# Side-chain changes in a minibinder for 7-cyano-7-deazaguanine reductase

The target is bacterial NADPH-dependent 7-cyano-7-deazaguanine reductase, an enzyme that helps make the tRNA nucleoside queuosine. The site is the edge of a β-sheet, with a neighboring helix and loops.

Target sequence: MAEYEFKSLGKTTRAPSRELETFPTPPSVTKVVLESDEVTSLCPVTGQPDWETVRIEFEPGNLCIESKSLKLYLWSFREEGVFCEALAARIAKDVFDAIKPKSVAVSITQKPRGGITISAEARLPKIV

Starting binder, 63 residues: DIEIRVIIEARNVSFDEAIDIARDYLRERGLRIAYLPDPDDDDDELLVYEDDDGYSVYLRRIR

This is the structural model for those sequences.
């Protein structure tokens, strides 16, 4: 039992985390785009992996998202069963709560399958 | 409040095939088509579902 846990700990130098770290917005920065094309989660219907491109765009206030923590944050969804629009909404809320931006938009595009591409976008605040 | 917009993009399909794709997408989520688009509508994005919680689903036709 201890040997199993030891092997797992000894093979990784980093671990997934839901914690988003922040830093003060530099004076010249008015828009930030963070994108990863290697995000995965699980389909809540089939349990199979969904391969996704996640794009996070925000207009910062006083704080920006630290990009290394974002990598670990996005990795943390790899075993979560979630629809892409729910994931987009989750990420948008987590970013909003972490940095209180003027606006945030999170876009998720799933890898095309059979000529079908699904994309979902969640925005805070709501644009009407 | 959060706004969620889904785009279903289907290439090289007929209008009826695209509607079937949208219907299946919504069915997986326990939903049904709320707005049946007009095949003669020239808009790039055709609304198929919308609710009061800021969630909407569109069908985008590529050619």
């Amino acid at each position: 039992m201890a040997e199993y846990e030891f092997k797992s700990l000894g093979k990784t130098t980093r671990a997934p985390s839901r914690e988003l770290e922040t830093f003060p917005t530099p004076p010249s920065v008015t828009k930030v785009v963070l994108e990863s094309d290697e995000v995965t989660s699980l389909c809540p219907v089939t349990g199979q992996p969904d391969w996704e491109t996640v794009r996070i765009e925000f207009e910062p206030g006083n704080l920006c998202i630290e990009s290394k923590s974002l990598k670990l944050y996005l990795w943390s969804f790899r075993e979560e069963g979630v629809f892409c629009e729910a994931l987009a909404a989750r990420i948008a809320k987590d970013v909003f709560d972490a940095i209180k931006p003027k606006s945030v938009a999170v876009s998720i595009t799933q890898k095309p399958r059979g000529g079908i591409t699904i994309s979902a976008e969640a925005r805070l605040p709501k644009i009407v | 409040d959060i706004e969620i917009r889904v785009i279903i993009e289907a290439r090289n399909v007929s209008f009826d095939e695209a509607i079937d794709i949208a219907r299946d997408y919504l069915r997986e989520r326990g939903l049904r088509i709320a707005y049946l688009p007009d095949p003669d509508d020239d808009d790039d994005e055709l609304l198929v579902y919308e609710d009061d919680d800021g969630y909407s689903v569109y069908l985008r036709r590529i050619r």

The binder's first strand pairs with the target's backbone from Gly115 to Arg123, while its helix meets target Val45, Phe83, Glu85, Ile116 and Ile118. Every structure and outcome here comes from computational prediction, not measurement. Each mutant is built on the current lead and compared with it.

## Aspartate in place of Arg11

Binder Arg11 forms a backbone hydrogen bond with target Gly115. What does reversing its charge do?

Result: The substitution is predicted to be harmless, and the lead stays. Asp11 keeps the bond and rests against Gly115, suggesting that the backbone matters more than charge here.

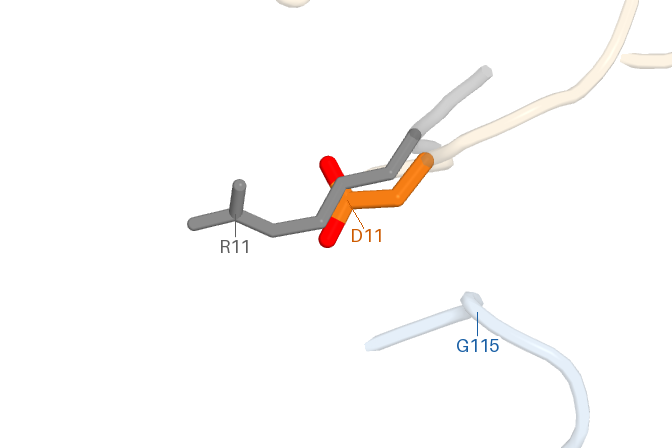
Aspartate in place of Arg11 beside target Gly115, with the old side chain gray, the new one orange and the target blue. In every panel, a dashed line is a polar contact in that particular model; the text follows the consensus of the predictions, so the two can differ.

## Valine in place of Asp1, glutamine of Glu3, leucine of Ile8, aspartate of Glu9

Binder Asp1 grazes the target's tail, Glu3 bonds to target Arg123 and Ile127, Ile8 contacts target Ile118, and Glu9 pairs with target Thr117. How does the strand respond?

Result: A large predicted loss rules this mutant out. It cannot be placed reliably on the target, so contacts offer no explanation.

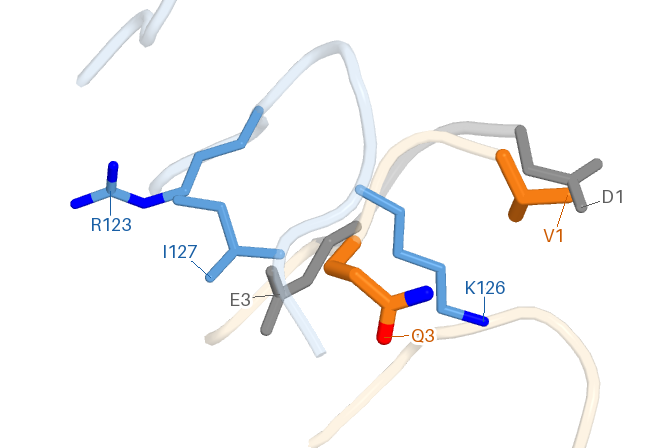
Glutamine in place of Glu3 and valine of Asp1, overlaid on the earlier pose near target Arg123, Lys126 and Ile127.

## Serine in place of Ala10, leucine of Ile21, methionine of Glu28

Binder Ala10 skims target Gly115, while helix residues Ile21 and Glu28 meet target Ile116 and Val45. What happens when all three change?

Result: The mutant is predicted to bind more weakly and is dropped. Its placement is uncertain, and no single substitution can be blamed.

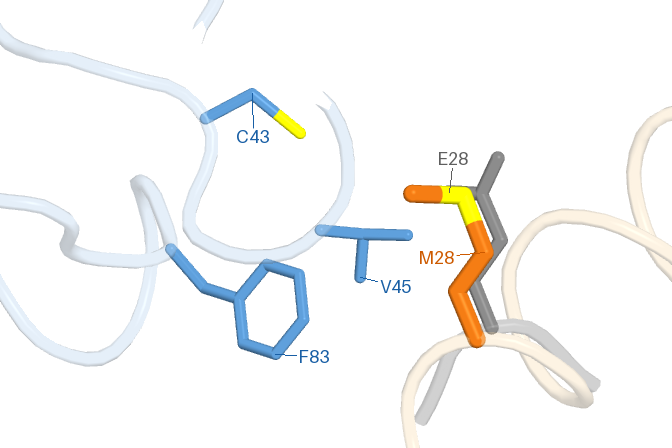
Methionine in place of Glu28, near target Cys43, Val45 and Phe83.

## Valine in place of Ile2 and Ile7, serine of Glu28, phenylalanine of Tyr55

Binder Ile2 touches target Ala89, Lys93, Ala122 and Leu124. Binder Ile7, Glu28 and Tyr55 meet target Ser119, Val45 and Glu85, respectively. Does trimming them matter?

Result: The set is computed to be neutral and is not kept. Val2 loses Lys93, Val7 stays paired, Ser28 hardly reaches Val45, and Phe55 touches Glu85 without tyrosine's hydrogen bond. That bond appears dispensable here.

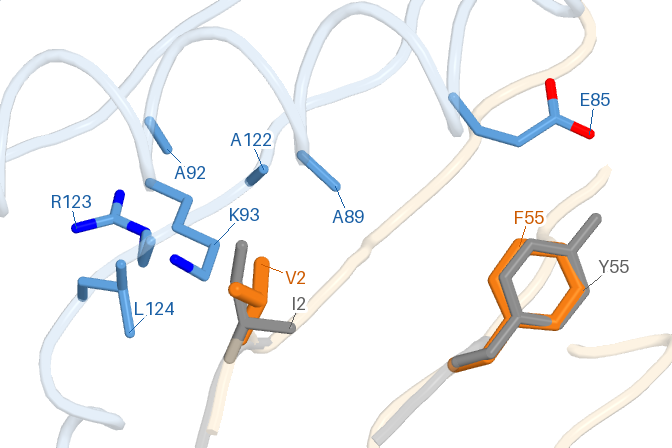
Valine in place of Ile2 and phenylalanine of Tyr55, near target Glu85, Ala89, Lys93 and Leu124.

## Glycine in place of Asp1, valine of Ile4, glutamate of Pro39 and Asp44

Binder Ile4 sits against target Glu85 and Ala89. Among the binder's loop residues, Asp1 brushes the target's tail and the others lack steady contact. What follows?

Result: No real change is predicted, so the lead stands. Val4 trades Ala89 for target Ala122, perhaps an even exchange.

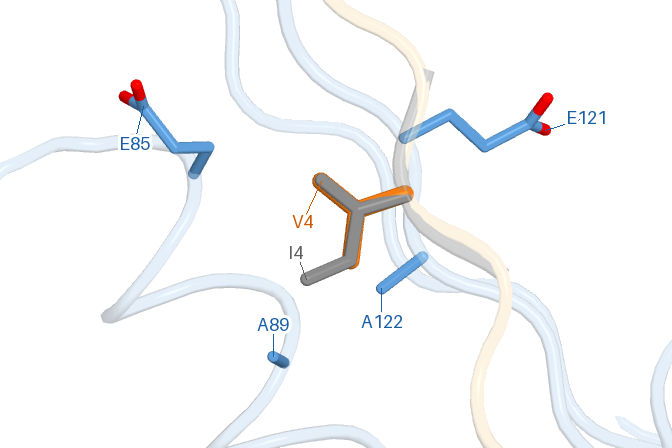
Valine in place of Ile4, near target Glu85, Ala89, Glu121 and Ala122.

## Methionine in place of Glu3

Binder Glu3 pairs with target Arg123, lies against Lys126 and hydrogen-bonds to the backbone of Ile127. Does its charge matter?

Result: Methionine is predicted to be harmless but is not adopted. It keeps the pairing and the Lys126 contact, and new packing against Arg123 may offset the lost Ile127 bond.

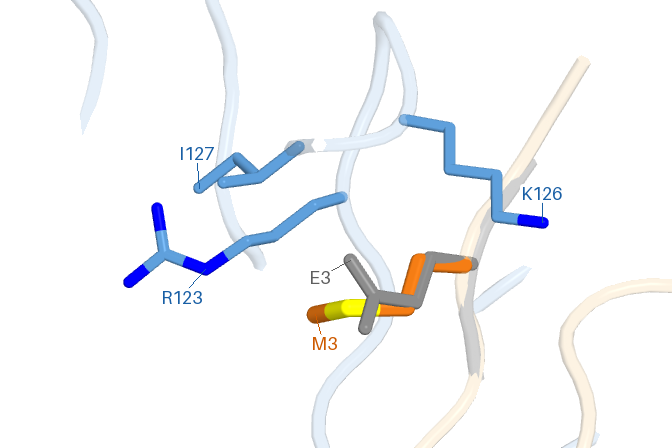
Methionine in place of Glu3, near target Arg123, Lys126 and Ile127.

## Asparagine in place of Ile7

Midway along the binder's strand, Ile7 shares a backbone hydrogen bond with target Ser119. How does a polar side chain fare?

Result: This is a predicted gain, and the mutant becomes the current lead. The backbone bond is unchanged, so contacts do not explain it. An amide may suit the neighboring serine better than a hydrocarbon does.

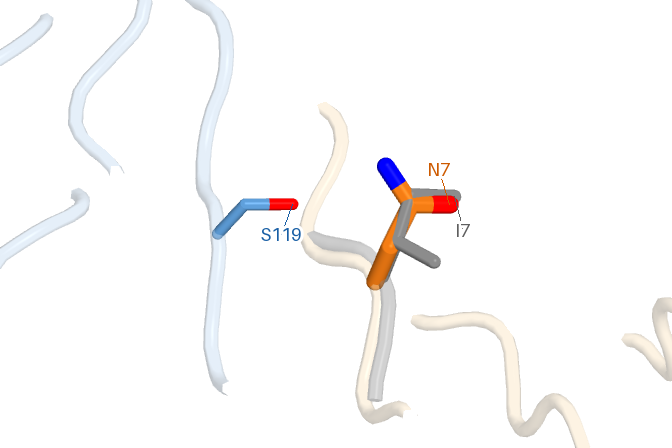
Asparagine in place of Ile7, beside target Ser119.

## Threonine in place of Arg5, proline of Ile21, aspartate of Glu28

Binder Arg5 pairs with target Glu121, while Ile21 and Glu28 touch target Ile116 and Val45. What comes of altering strand and helix together?

Result: Predicted binding is about the same, and the lead holds. All three contacts survive, and binder Val6 now reaches target Ala120. Proline often strains helices, yet seems tolerated in this combination.

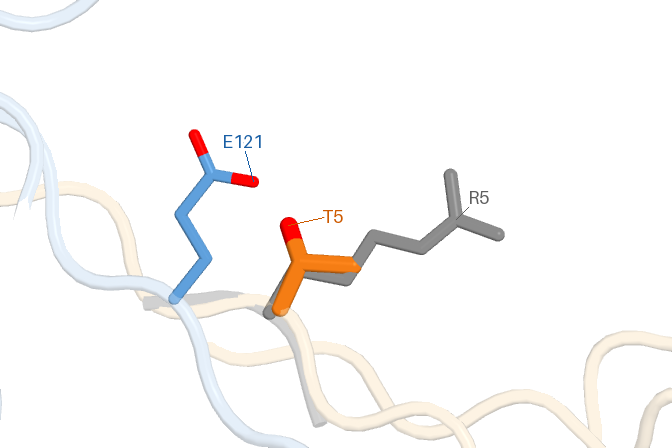
Threonine in place of Arg5, beside target Glu121.

## Valine in place of Ile4, glutamate of Ala10, leucine of Tyr25

Binder Ile4 contacts target Glu85 and Ala89, Ala10 grazes target Gly115, and Tyr25 hydrogen-bonds to target Glu85 while covering Ile118. How does this trio do?

Result: It is computed to be strongly unfavorable and is discarded, with no dependable bound structure. Val4 was tolerated earlier, so suspicion falls on the larger, charged Glu10 or on Leu25.

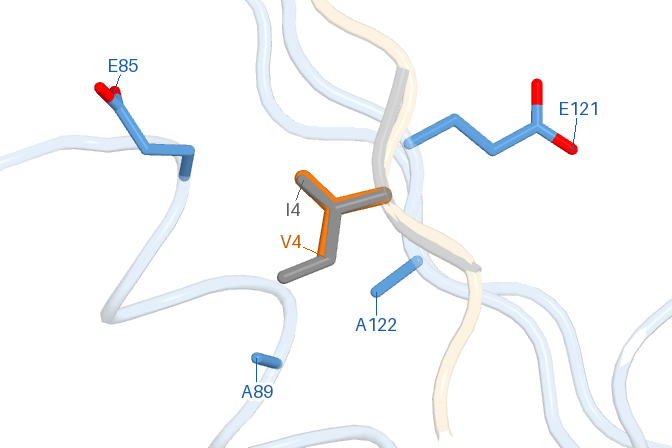
Valine in place of Ile4, with target Glu85, Ala89, Glu121 and Ala122.

## Methionine in place of Val13

Val13, in the loop after the binder's first strand, has no steady target contact. Does a longer side chain change anything?

Result: The mutant is predicted to bind more tightly and takes the lead. Met13 reaches target Gly115 and Ile116, probably extending the nonpolar interface.

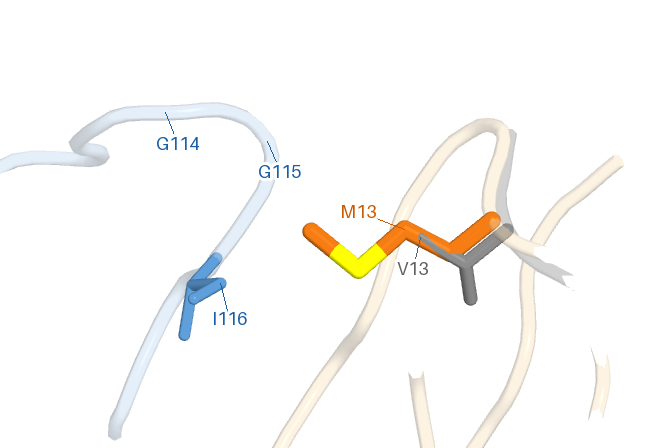
Methionine in place of Val13, near target Gly114, Gly115 and Ile116.

## Valine in place of Ile4 and Ile19, glutamine of Glu28, tryptophan of Arg61

Binder Ile4 meets target Glu85 and Ala89, and Glu28 meets target Val45. Ile19 in the binder's helix and Arg61 in its third strand lack steady contacts. What is the combined effect?

Result: The set is computed to be favorable, and all four carry forward. Val4 exchanges Ala89 for target Ala122, Gln28 keeps Val45, and the other two remain outside the interface. These contacts do not reveal which substitution helps.

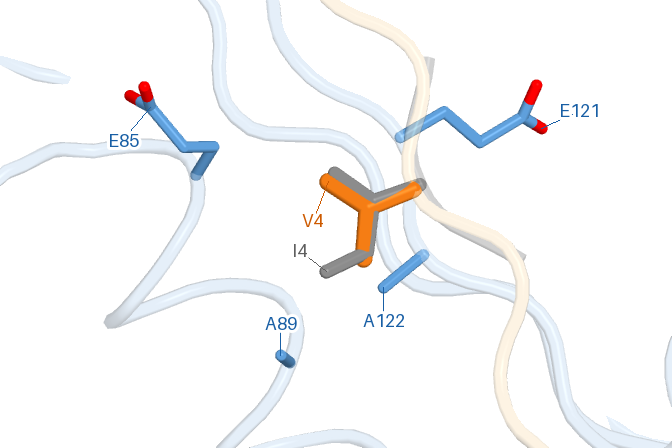
Valine in place of Ile4, beside target Glu85, Ala89, Glu121 and Ala122.

## Phenylalanine in place of Arg29

Arg29, on the binder's helix, lies against target Phe83 and forms a salt bridge with Glu85. What does an aromatic ring do here?

Result: The substitution is predicted to be very harmful, and Arg29 stays. No trustworthy placement emerges, plausibly because phenylalanine cannot complement Glu85's negative charge.

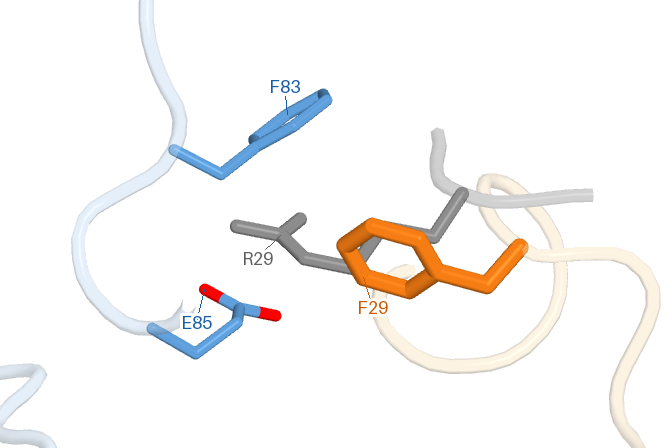
Phenylalanine in place of Arg29, near target Phe83 and Glu85.

## Aspartate in place of Glu3, valine of Glu9, phenylalanine of Arg29, asparagine of Tyr55

Binder Glu3 and Glu9 pair with target Arg123 and Thr117, while binder Arg29 and Tyr55 both engage target Glu85. How does phenylalanine fare in this company?

Result: The predicted loss is large, and the lead is unchanged. The strand stays paired and Phe29 touches target Phe83 and Glu85, but the salt bridge is gone and Asn55 loses contact. Depriving Glu85 of these polar partners is a likely cause.

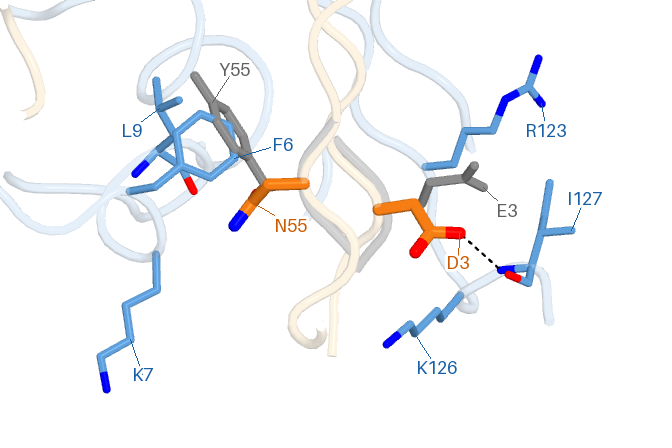
Aspartate in place of Glu3 and asparagine of Tyr55, with the old binder overlaid on the new pose and target Phe6, Lys7, Leu9, Arg123, Lys126 and Ile127 drawn.

## Glutamate in place of Ile2 and Ala34, asparagine of Asp51

Binder Ile2 rests on target Ala89, Ala122 and Leu124, while the other two lack steady contacts. How is a charge received at this nonpolar patch?

Result: The mutant is computed to be neutral and is set aside. Glu2 loses Ala122 but keeps Ala89 and Leu124, perhaps through its methylene groups.

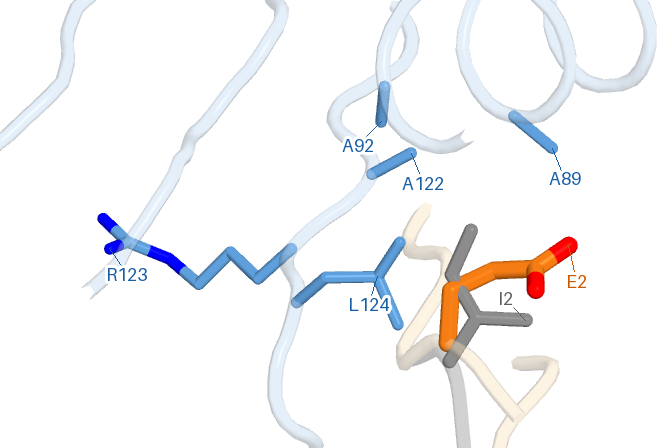
Glutamate in place of Ile2, near target Ala89, Ala122 and Leu124.

## Glycine in place of Asp1, glutamate of Ile2 and Tyr25

In the current lead, Asp1 touches target Lys126, Ile2 covers that same patch, and Tyr25 engages target Glu85 and Ile118. What does redistributing charge do?

Result: The combination is predicted to be helpful and becomes the lead. Gly1 only skims the target's tail, Glu2 keeps target Ala89 and Leu124, and Glu25 retains Ile118 without the Glu85 bond. Binder Asn7 gains a hydrogen bond to target Ser119, and binder Glu9 and Gln28 gain packing against target Thr117 and Phe83, though Met13 leaves target Ile116. A subtle reseating may explain the gain, but no substitution earns sole credit.

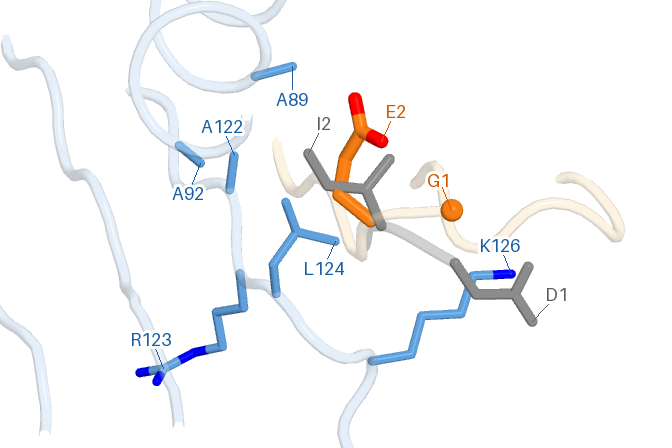
Glutamate in place of Ile2 and glycine of Asp1, near target Ala89, Ala122, Leu124 and Lys126.

## Glutamate in place of Gln28

Binder Gln28 contacts target Val45 and Phe83. Does restoring the original charge matter?

Result: Neither gain nor loss is predicted, so Gln28 stays. Glutamate keeps both contacts, suggesting that charge matters little here.

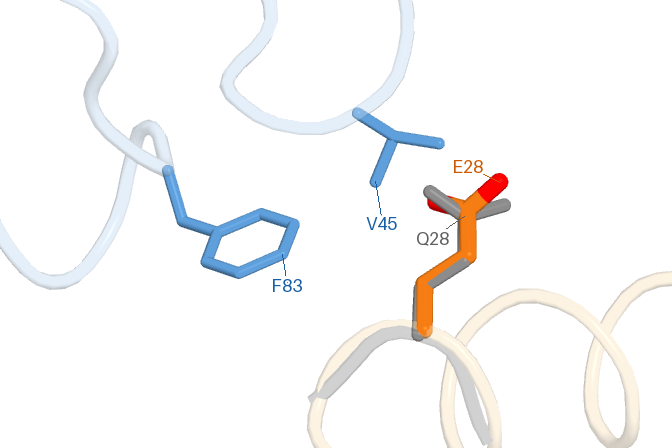
Glutamate in place of Gln28, near target Val45 and Phe83.

## The final design

The best design is the mutant that introduces Gly1, Glu2 and Glu25, inheriting Val4, Asn7, Met13, Val19, Gln28 and Trp61. Its interface is modelled with confidence, and it is predicted to bind far more tightly than the start.

Final sequence: GEEVRVNIEARNMSFDEAVDIARDELRQRGLRIAYLPDPDDDDDELLVYEDDDGYSVYLRWIR

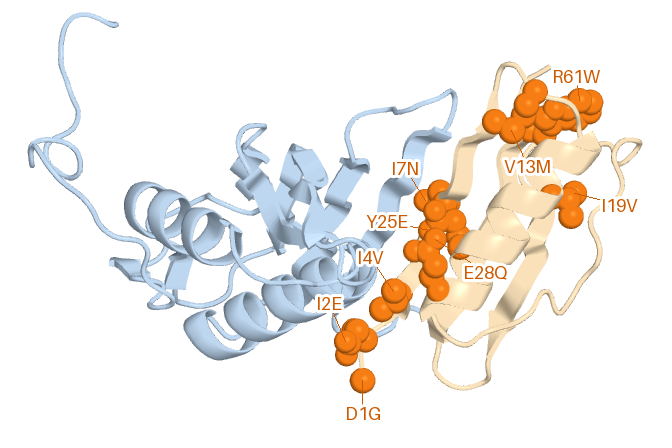
The final complex, with the target pale blue, the binder pale orange and side chains that differ from the start as orange spheres.

## What this target wants

The predictions favor a binder strand whose positions 3, 5, 7, 9 and 11 pair with target Arg123, Glu121, Ser119, Thr117 and Gly115. Binder positions 3, 5 and 11 tolerate other side chains, while position 7 prefers polar asparagine to isoleucine. Long, nonpolar methionine is favored at position 13, although its contacts do not persist.

Binder Ile8 and Ile21 supply nonpolar packing against target Ile118 and Ile116, and positions 2 and 28 accept charged or neutral residues. The clearest preference is for binder Arg29, whose positive charge meets target Glu85, with binder Val4, Val6 and Tyr55 packed around that glutamate.

The predictions argue against phenylalanine at binder position 29. They also suggest caution with enlarging Ala10, altering Ile8 or Glu9, or introducing Leu25 or Asn55, though these appear only in unfavorable combinations and are never tested alone.